# An antibody Fv against Mediator subunit 31

A tryptophan on a helix is the landmark of this site, which also takes in neighbouring helical surface and an acidic loop. The target is Mediator of RNA polymerase II transcription subunit 31 from Eremothecium gossypii, and the binder is an antibody Fv. Every structure and binding outcome described here is computed, not measured.

Target sequence: MSAKSSEPPFEPSSEGEQLPSRFEVELEFVQSLANIPYVTFLLTQHQIWQDPRFKAYLKYLEYWCEPPYTQFIVYPNCLFVLKLLNSFLDKAVENEDGILEGAEDLPKVIQMQGGEWMNQMVERWRG

Starting design: VH: QITLKESGPTLVKPTQTLTLTCTFSGFSSTSGIRIASWIRQPPGKALEWLASIKYNDDKDYNPSLKSRLTVTKDTSKNQVVLTMTNMDPVDTATYYCARAGRSYFDYWGQGTLVTVSS VL: DIQMTQSPSSLSTSVGDRVTITCRASQDILIFLAWYQQKPGKAPKLLIYDASSLQSGVASRFSGSGSGTDFTFTISSLQPEDVATYFCQQGEDTPYTFGQGTKLEIK

In silico complex, binder last:
Amino acid sequence: MSAKSSEPPFEPSSEGEQLPSRFEVELEFVQSLANIPYVTFLLTQHQIWQDPRFKAYLKYLEYWCEPPYTQFIVYPNCLFVLKLLNSFLDKAVENEDGILEGAEDLPKVIQMQGGEWMNQMVERWRG
Amino acid sequence: QITLKESGPTLVKPTQTLTLTCTFSGFSSTSGIRIASWIRQPPGKALEWLASIKYNDDKDYNPSLKSRLTVTKDTSKNQVVLTMTNMDPVDTATYYCARAGRSYFDYWGQGTLVTVSS
Amino acid sequence: DIQMTQSPSSLSTSVGDRVTITCRASQDILIFLAWYQQKPGKAPKLLIYDASSLQSGVASRFSGSGSGTDFTFTISSLQPEDVATYFCQQGEDTPYTFGQGTKLEIK
Repeated sequence: MSAKSSEPPFEPSSEGEQLPSRFEVELEFVQSLANIPYVTFLLTQHQIWQDPRFKAYLKYLEYWCEPPYTQFIVYPNCLFVLKLLNSFLDKAVENEDGILEGAEDLPKVIQMQGGEWMNQMVERWRG
Repeated sequence: QITLKESGPTLVKPTQTLTLTCTFSGFSSTSGIRIASWIRQPPGKALEWLASIKYNDDKDYNPSLKSRLTVTKDTSKNQVVLTMTNMDPVDTATYYCARAGRSYFDYWGQGTLVTVSS
Repeated sequence: DIQMTQSPSSLSTSVGDRVTITCRASQDILIFLAWYQQKPGKAPKLLIYDASSLQSGVASRFSGSGSGTDFTFTISSLQPEDVATYFCQQGEDTPYTFGQGTKLEIK
């Protein structure tokens, strides 16, 4: 899923034949990162997380961490996961089997630590 | 059992170049060192990270010291070498080599004290 | 560079007491914080990585918590062999930086 180009304006037809905008696609994807089983799946797909285009896309999506874009986020722990993945992939090394070292522990850490990080993030946004 | 050992001079004069070697043992494969790092600790002060080198030869340097540092490796000897140019008495410290998993240092050498004085 | 500030700088307490040391980062480091123990004349020893993960072979009385900028290290029941300097290290961004340390002593 990578949709950096905007779709051309399109008059909505009855019954919703309208294609989603880039904004809507990116919002849906970034919020999908709140789904820990999905993130776990992504971390097992070495052809995905090795792809420099995917890495660049995740970095690009960090704009959702800043106002005014933060106001559209319904699952705020997705922002913690986004930043964590970007930082982890920047540092990551593969073992001899091509598996990302330490990735198996990330889902547990996300589940245990995300709440505190989100509380601090809200405080920072207030100024 | 992973073991790291630093070797090199313990006394260096100002302006000289320091060369330190870290020898790794206890790894079972050529990729066993993953990320090797150099960290120093001046007497009574905080640790300071200097440089890291990955098995794939990617290198990172502390920006404040980057112009003075070179890190290289020789996988056939299980060695990582740090070179630091233009030594000054403020560079007096215990120098450690360490293995990093990602960005934390899980195995450390015993360290070697390097004194820089006239 | 990310500055790491520990509190307190020194602490003197009794065997069996609960010890708490805090570490604050100057910017968000997510979970990438490690805690080390260093005894005089020895290399540092990794205790905790990724804020809360216990390194293999480390006693369960040691624990860590936190994310973002505020982190806590705890010894649940101080033992005589725990006399050392403890320090945190951020691994989010280079240069990796260390706290100044907390010297722990027994009364």

Numbering runs sequentially along each chain. Binder residues are labelled VH or VL, and unlabelled residues belong to the target. Each candidate is made from, and compared with, the parent sequence, meaning the best design so far.

## The helical face and the acidic loop

Q: VL Leu30, in CDR-L1, rests against Lys83, Leu84 and Trp117. Is the VL L30I candidate a weaker or stronger partner for the target?

A: Stronger, the prediction says, and the edit is kept. VL Ile30 holds on to Lys83 and Leu84 and trades Trp117 for Phe80. Isoleucine branches closer to the backbone than leucine, which may fit this hydrophobic patch better alongside VL Ile31.

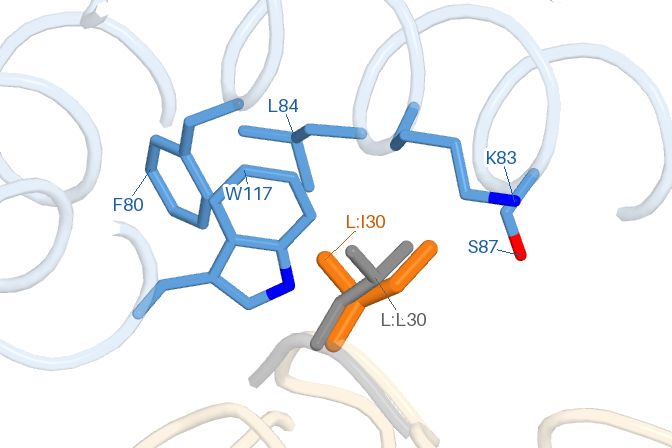
VL L30I, with the old side chain gray, the new one orange, and target residues Phe80, Lys83, Leu84, Ser87 and Trp117 blue. Only one of the repeated predictions is pictured each time, with dashes for its possible hydrogen bonds; the discussion ignores those that don't recur across predictions.

Q: VH Gly101, in CDR-H3, only grazes Val93 and Glu101, and VL Ser52, in CDR-L2, just reaches Gln113. Is the candidate with VH G101Y and VL S52L a stronger binder?

A: Yes, it is predicted to be stronger, and both edits carry forward. VH Tyr101 lies against Glu101 and hydrogen-bonds to the Gly102 backbone, while VL Leu52 covers Val109, Met112 and Gln113. Both larger side chains plausibly fill unused space, though their contributions cannot be separated.

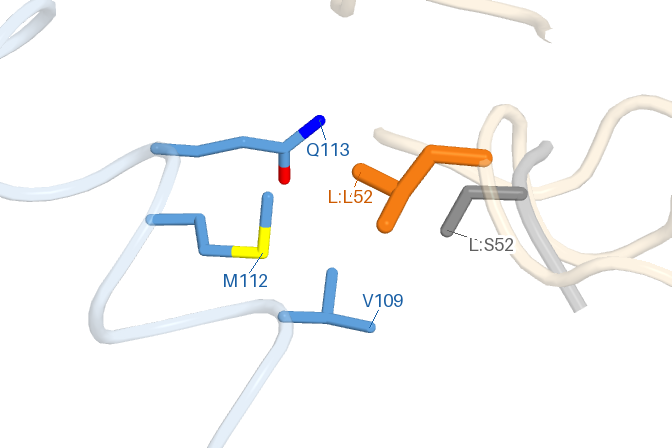
VL S52L beside Val109, Met112 and Gln113.

Q: VL Gly91, in CDR-L3, makes only glancing contact with Lys91 of the target. I need a binder at least as good as the parent sequence. Does VL G91Y clear that bar?

A: No, it falls far short in the prediction, so glycine stays. The tyrosine engages Lys91 no further, while VL Ile31 loses Val109 and VL Phe32 loses Phe88. Although VH Arg34 gains loop contacts, the ring probably lacks room and displaces its neighbours.

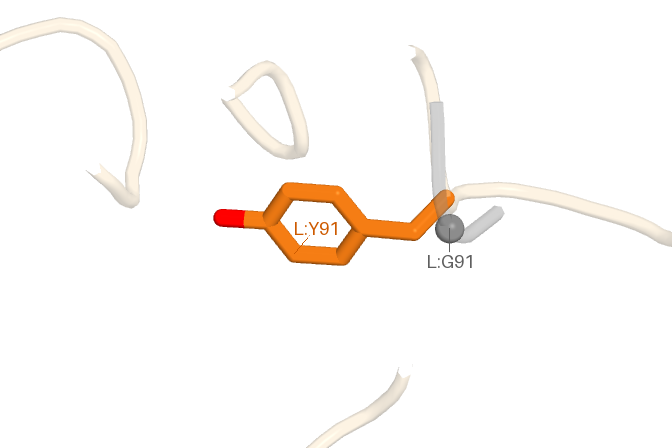
VL G91Y, with no target residue near enough to be drawn.

Q: VL Ile31, in CDR-L1, touches Phe80, Leu84, Val109 and Gln113. Does VL I31V make a weaker or stronger partner?

A: Slightly stronger, as modelled, and the edit joins the parent sequence. Valine keeps all those contacts except Leu84. Elsewhere, VH Lys54 and VH Tyr55 reach Val93, and VH Tyr101 moves its hydrogen bond from Gly102 to Asp105. Trimming one carbon may let the Fv settle a little differently.

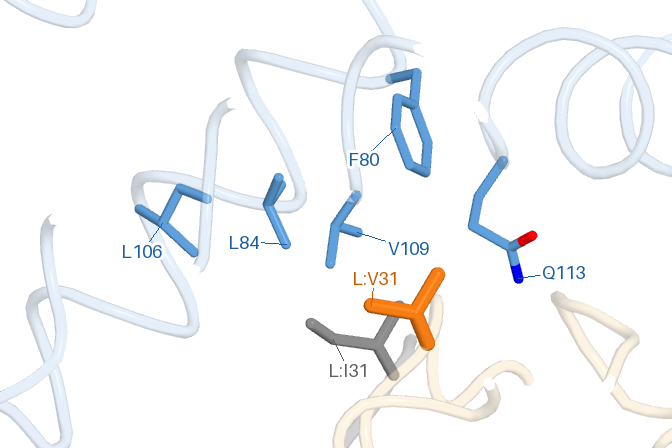
VL I31V among Phe80, Leu84, Leu106, Val109 and Gln113.

Q: VH Tyr101 lies along Glu101, Gly102 and Asp105, hydrogen-bonding to the aspartate. Is the VH Y101R candidate a stronger binder?

A: No, it is predicted to be weaker, and tyrosine stays. Arginine forms salt bridges with Glu104 and Asp105, but the ring's packing disappears and VH Arg102 loses its own bridge to Asp105. The adjacent arginines may compete, and exposed ion pairs may not repay the lost surface contact.

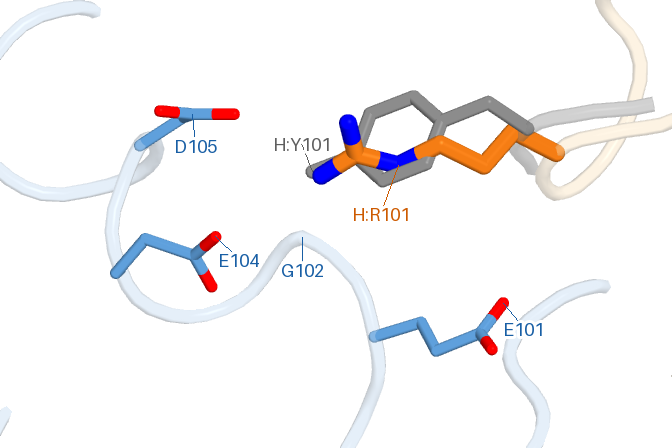
VH Y101R near Glu101, Gly102, Glu104 and Asp105.

## CDR-L1 and the surface from Phe80 to Trp117

Q: VH Ser31, in CDR-H1, brushes Glu96, while VL Asp28, in CDR-L1, sits against Trp117 and hydrogen-bonds to it. Does a candidate with VH S31A and VL D28Q at least equal the parent sequence?

A: Yes, it is computed to match it, but neither edit is kept. VH Ala31 settles against Glu96, whereas VL Gln28 hardly reaches Trp117, and VL Ser67 also loses that tryptophan. The changes may offset each other, or each may matter little.

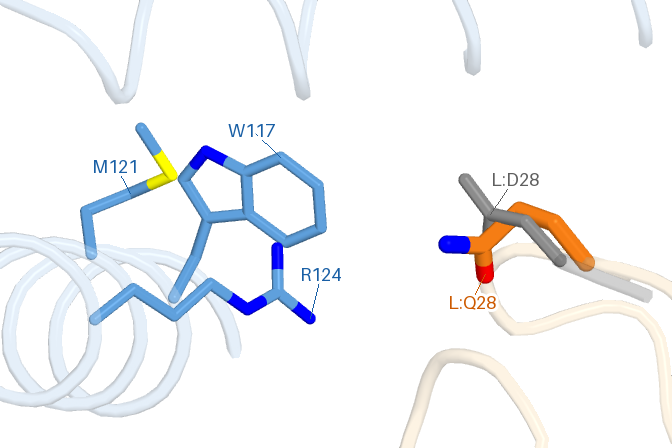
VL D28Q with Trp117, Met121 and Arg124.

Q: VL Ile30 contacts Phe80, Lys83 and Leu84, and VL Val31 contacts Phe80, Val109 and Gln113. Does restoring their starting residues, with VL I30L and VL V31I, give a weaker or stronger partner?

A: Weaker, by prediction, so the reversal is dropped. VL Leu30 turns from Phe80 to Trp117, and VL Ile31 regains Leu84. Both now meet Leu84, so this pair may be crowded. The result agrees with the earlier gains at these positions.

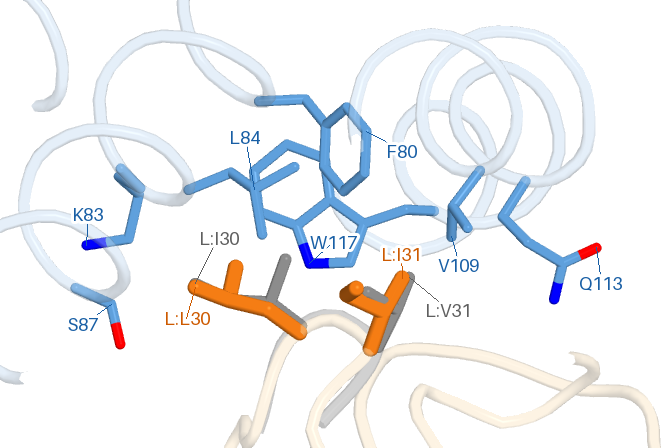
VL I30L and VL V31I amid target residues including Phe80, Leu84, Val109 and Trp117.

Q: VL I30F puts an aromatic ring where isoleucine meets Phe80, Lys83 and Leu84. Is this candidate a stronger binder?

A: No, it is expected to bind about as well, and isoleucine remains. Phenylalanine keeps those contacts and adds Ser87, while VH Lys54 and VH Tyr55 lose Val93. The patch seems to accept extra bulk without rewarding it.

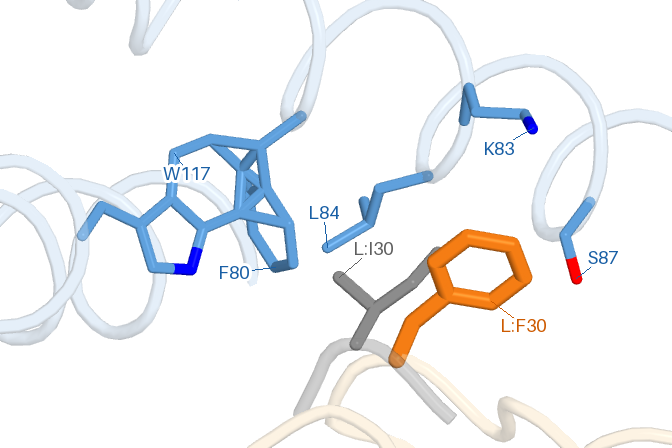
VL I30F beside Phe80, Lys83, Leu84, Ser87 and Trp117.

Q: VL Phe32, in CDR-L1, leans on Leu84 and Ser87. If the parent sequence sets the bar, does VL F32L clear it?

A: Yes, it draws level in the prediction, though it is not adopted. Leucine gives up both contacts and meets Lys91 instead. An aromatic ring appears dispensable here, perhaps because the lysine's hydrocarbon stem offers another surface for packing.

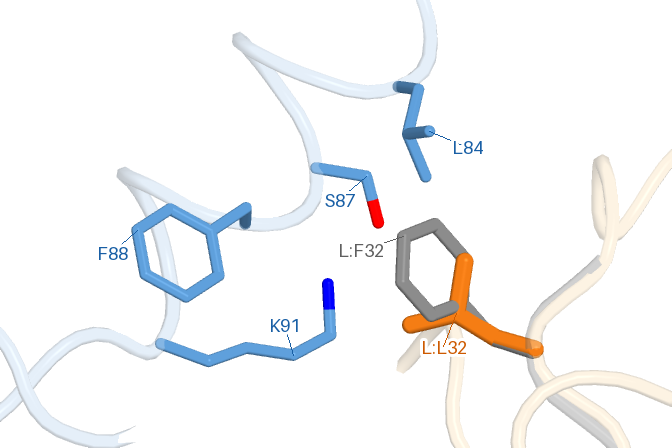
VL F32L with Leu84, Ser87, Phe88 and Lys91.

Q: VL I30L now comes alone, replacing the isoleucine on Phe80, Lys83 and Leu84 while VL Val31 stays. Is this a weaker or stronger partner?

A: Apparently neither, as modelled, and the parent sequence stands. VL Leu30 touches Lys83 and Trp117. Leucine looks unfavorable beside VL Ile31 but harmless beside VL Val31, which suggests that the two positions should be judged as a pair.

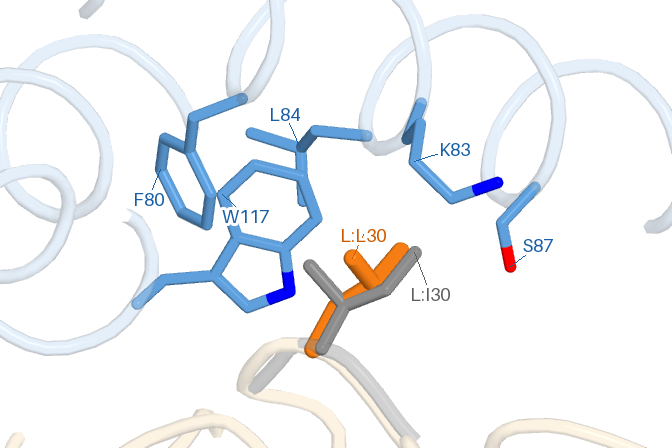
VL I30L near Phe80, Lys83, Leu84, Ser87 and Trp117.

Q: VL I30Q brings a polar side chain to the same Phe80, Lys83 and Leu84 patch. Is this candidate a stronger binder?

A: No, its predicted binding is about the same, and it is set aside. Glutamine stays against Lys83 and hydrogen-bonds to Ser87 and the Leu84 backbone. These bonds may make up for the hydrophobic contact it surrenders.

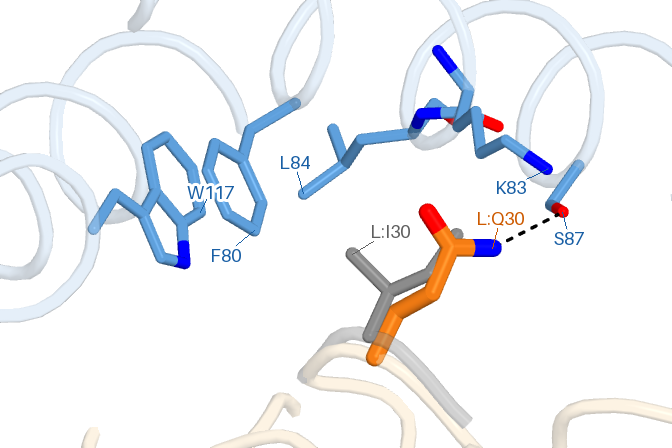
VL I30Q among Phe80, Lys83, Leu84, Ser87 and Trp117.

## Around Asp105 and the neighbouring helix

Q: VH Tyr101 covers Glu101, Gly102 and Asp105, and VL Ile30 covers Phe80, Lys83 and Leu84. I need to lose no ground against the parent sequence. Does VH Y101I with VL I30Q manage that?

A: Yes, it is a predicted match, although neither edit carries forward. VH Ile101 touches only Glu101, and VL Gln30 hydrogen-bonds to Ser87 and the backbones of Lys83 and Leu84. Since VL I30Q alone is neutral, the tyrosine's hydrogen bond to Asp105 seems optional: an uncharged side chain against Glu101 may suffice.

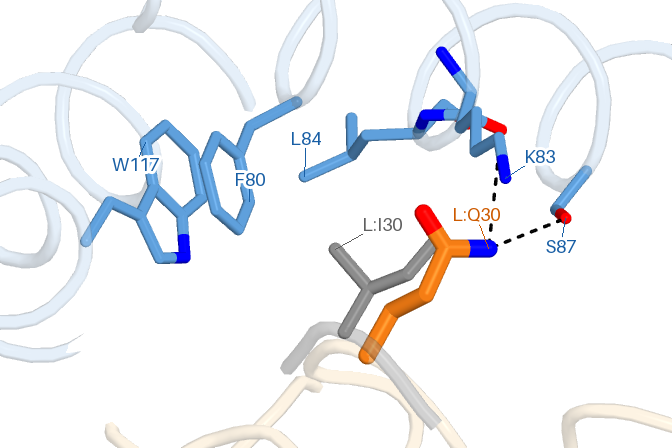
VL I30Q with Phe80, Lys83, Leu84, Ser87 and Trp117.

Q: VL Tyr49, a framework residue, rests on Asp105 and hydrogen-bonds to it. Is the VL Y49H candidate a weaker or stronger partner?

A: Neither, the prediction suggests, so tyrosine remains. The shorter histidine scarcely reaches Asp105, while VL Val31 picks up Leu84 and VL Phe32 picks up Lys91. The lost bond may be worth little, or these gains may cover it.

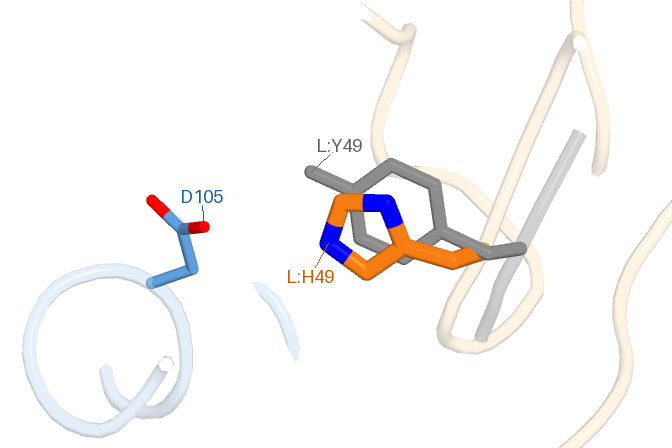
VL Y49H beside Asp105.

Q: VL Asp50, in CDR-L2, touches Val109 and sits close to the similarly charged Asp105, while VL Ile30 meets Phe80, Lys83 and Leu84. Is the candidate with VL I30L and VL D50K a stronger binder?

A: No, it is predicted to be far weaker, and both edits are discarded. VL Lys50 keeps Val109, forms a salt bridge with Asp105 and bonds through its backbone to Gln113. VL Leu30 touches Phe80, Lys83 and Trp117. Because VL I30L alone is neutral, suspicion falls on the lysine or the combination. The lysine's own contacts do not explain the drop, but VH Tyr101 loses its Glu101 packing and Asp105 bond, hinting at a disturbed CDR-H3.

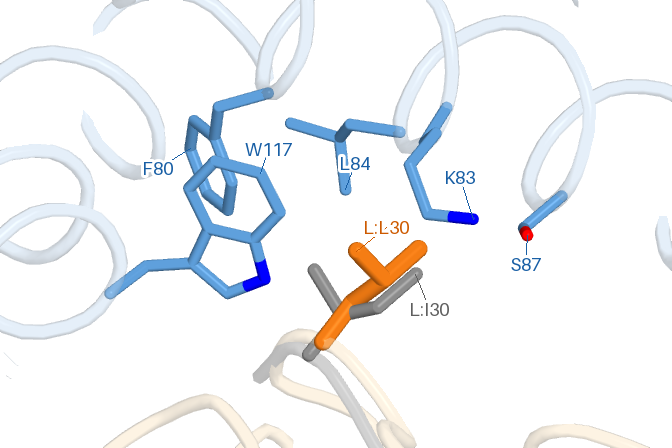
VL I30L alongside Phe80, Lys83, Leu84, Ser87 and Trp117.

Q: VH Arg102, in CDR-H3, lies against Phe88 and forms a salt bridge with Asp105. I need a binder no worse than the parent sequence. Does VH R102V qualify?

A: Yes, it is predicted to surpass it, and it becomes the parent sequence. Valine nestles against Phe88 and Lys91, and VH Tyr101 regains its bond to the Gly102 backbone. A compact hydrophobic group probably suits the ring and the lysine stem better than a long, charged one, even at the cost of a salt bridge.

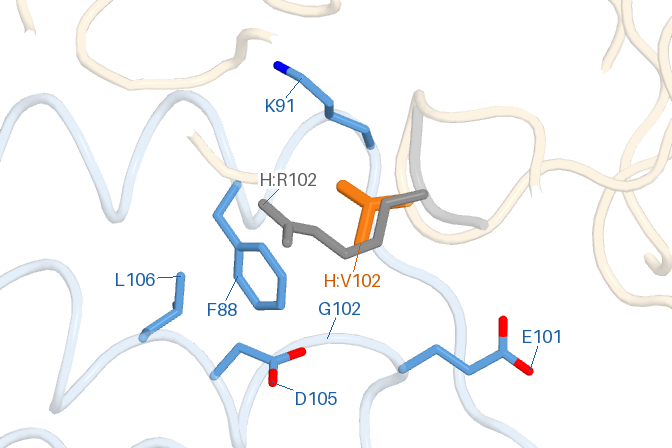
VH R102V among Phe88, Lys91, Glu101, Gly102, Asp105 and Leu106.

## The rim at Val93, Met112 and Arg124

Q: VH Tyr55, in CDR-H2, touches Val93, and VL Leu52 spans Lys108, Val109, Met112 and Gln113. Do VH Y55L and VL L52Y together make a weaker or stronger partner?

A: Slightly weaker, as computed, so neither is kept. VH Leu55 finds no lasting contact with the target. VL Tyr52 meets Val109, Met112 and Glu116, hydrogen-bonding to the glutamate, and VL Asp28 loses Trp117. This candidate alone cannot show which edit is responsible.

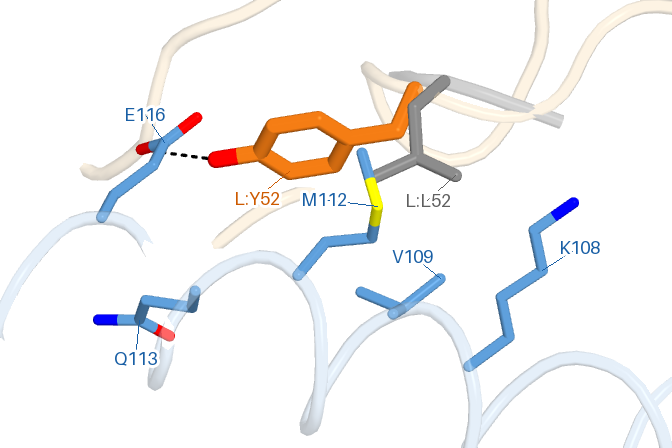
VL L52Y with Lys108, Val109, Met112, Gln113 and Glu116.

Q: In CDR-H1, VH Ser29 skims Glu96, while VH Arg34 lies across Val93, Asn95 and Glu101 and bonds to the Glu94 backbone. Is the candidate with VH S29R and VH R34K a stronger binder?

A: No, it is modelled to bind about as well, and the parent sequence is unchanged. VH Arg29 still hardly engages Glu96. VH Lys34 keeps Val93 and Asn95 and forms a salt bridge with Glu96, possibly exchanging one polar interaction for another of similar worth.

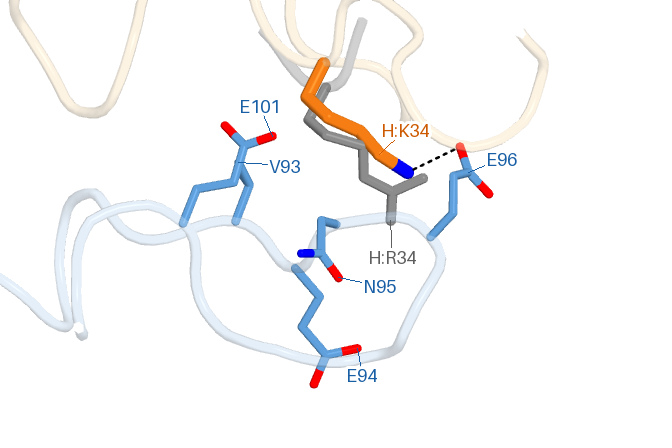
VH R34K beside Val93, Glu94, Asn95, Glu96 and Glu101.

Q: VL L52Y by itself replaces the leucine on Lys108, Val109, Met112 and Gln113. Is this candidate a weaker or stronger partner?

A: Neither, according to the prediction, and leucine stays. Tyrosine here touches Lys108 and Met112, and VL Gly66 loses its backbone bond to Gln113. Since this edit is tolerated alone, the earlier slight loss probably involves VH Y55L and the missing Val93 contact.

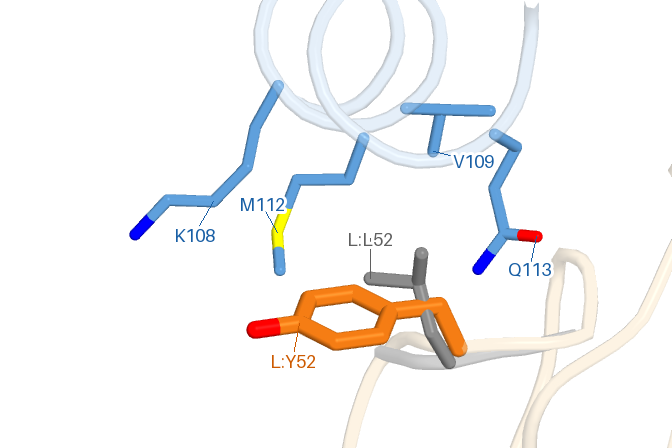
VL L52Y near Lys108, Val109, Met112 and Gln113.

Q: VL Asp28 rests against Trp117, hydrogen-bonds to it and forms a salt bridge with Arg124. Does VL D28I meet the standard of the parent sequence?

A: Yes, it is expected to match it, but it is not taken up. Isoleucine gives up Trp117 and simply leans on Arg124, while VL Val31 gains Leu84. The aspartate's polar bonds may add little at an edge where water competes for them.

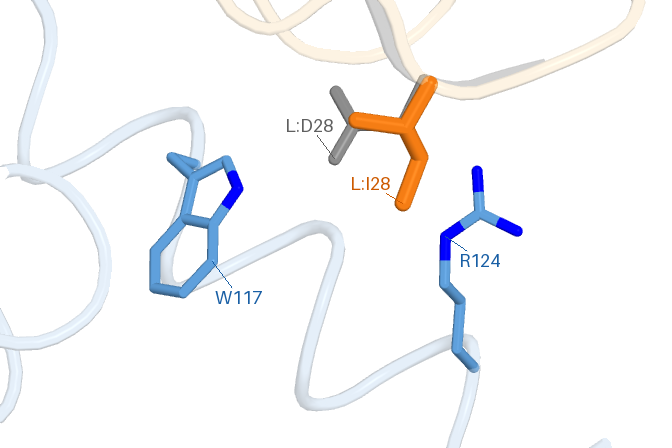
VL D28I with Trp117 and Arg124.

## The whole interface

The best design carries VH G101Y, VH R102V, VL L30I, VL I31V and VL S52L. It is predicted to be a far better binder than the starting design, and its interface is modelled with confidence.

Final design: VH: QITLKESGPTLVKPTQTLTLTCTFSGFSSTSGIRIASWIRQPPGKALEWLASIKYNDDKDYNPSLKSRLTVTKDTSKNQVVLTMTNMDPVDTATYYCARAYVSYFDYWGQGTLVTVSS VL: DIQMTQSPSSLSTSVGDRVTITCRASQDIIVFLAWYQQKPGKAPKLLIYDALSLQSGVASRFSGSGSGTDFTFTISSLQPEDVATYFCQQGEDTPYTFGQGTKLEIK

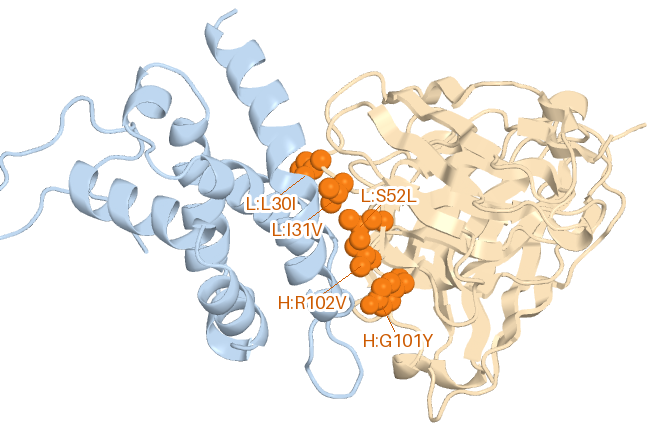
The final complex, with the target pale blue, the binder pale orange and the side chains that differ from the start as orange spheres.

The predictions favor uncharged packing along the target's helices. VL Ile30 and VL Val31 cover the patch around Phe80, Leu84 and Val109, with phenylalanine or leucine beside them at VL 32. With valine at VL 31, VL 30 also accepts leucine, phenylalanine or glutamine. At VL 52, either leucine or tyrosine reaches Met112.

In CDR-H3, they favor a sizeable uncharged residue at VH 101 against Glu101, and a compact hydrophobic one at VH 102 against Phe88 and Lys91. VH Tyr55 on Val93 seems worth keeping, whereas the polar bonds of VL Asp28 and VL Tyr49 look replaceable. VL Glu92 bonds to Ser87 and Lys91, and the framework at VL Gly66 and VL Ser67 meets the Trp117 helix, but these positions are untested.

The predictions argue against a bulky ring in place of VL Gly91, against pairing VL Leu30 with VL Ile31, and against a positive charge at VH 101 or, probably, VL 50. Around Asp105, a new salt bridge is a poor guide to predicted binding when it comes at the expense of existing packing.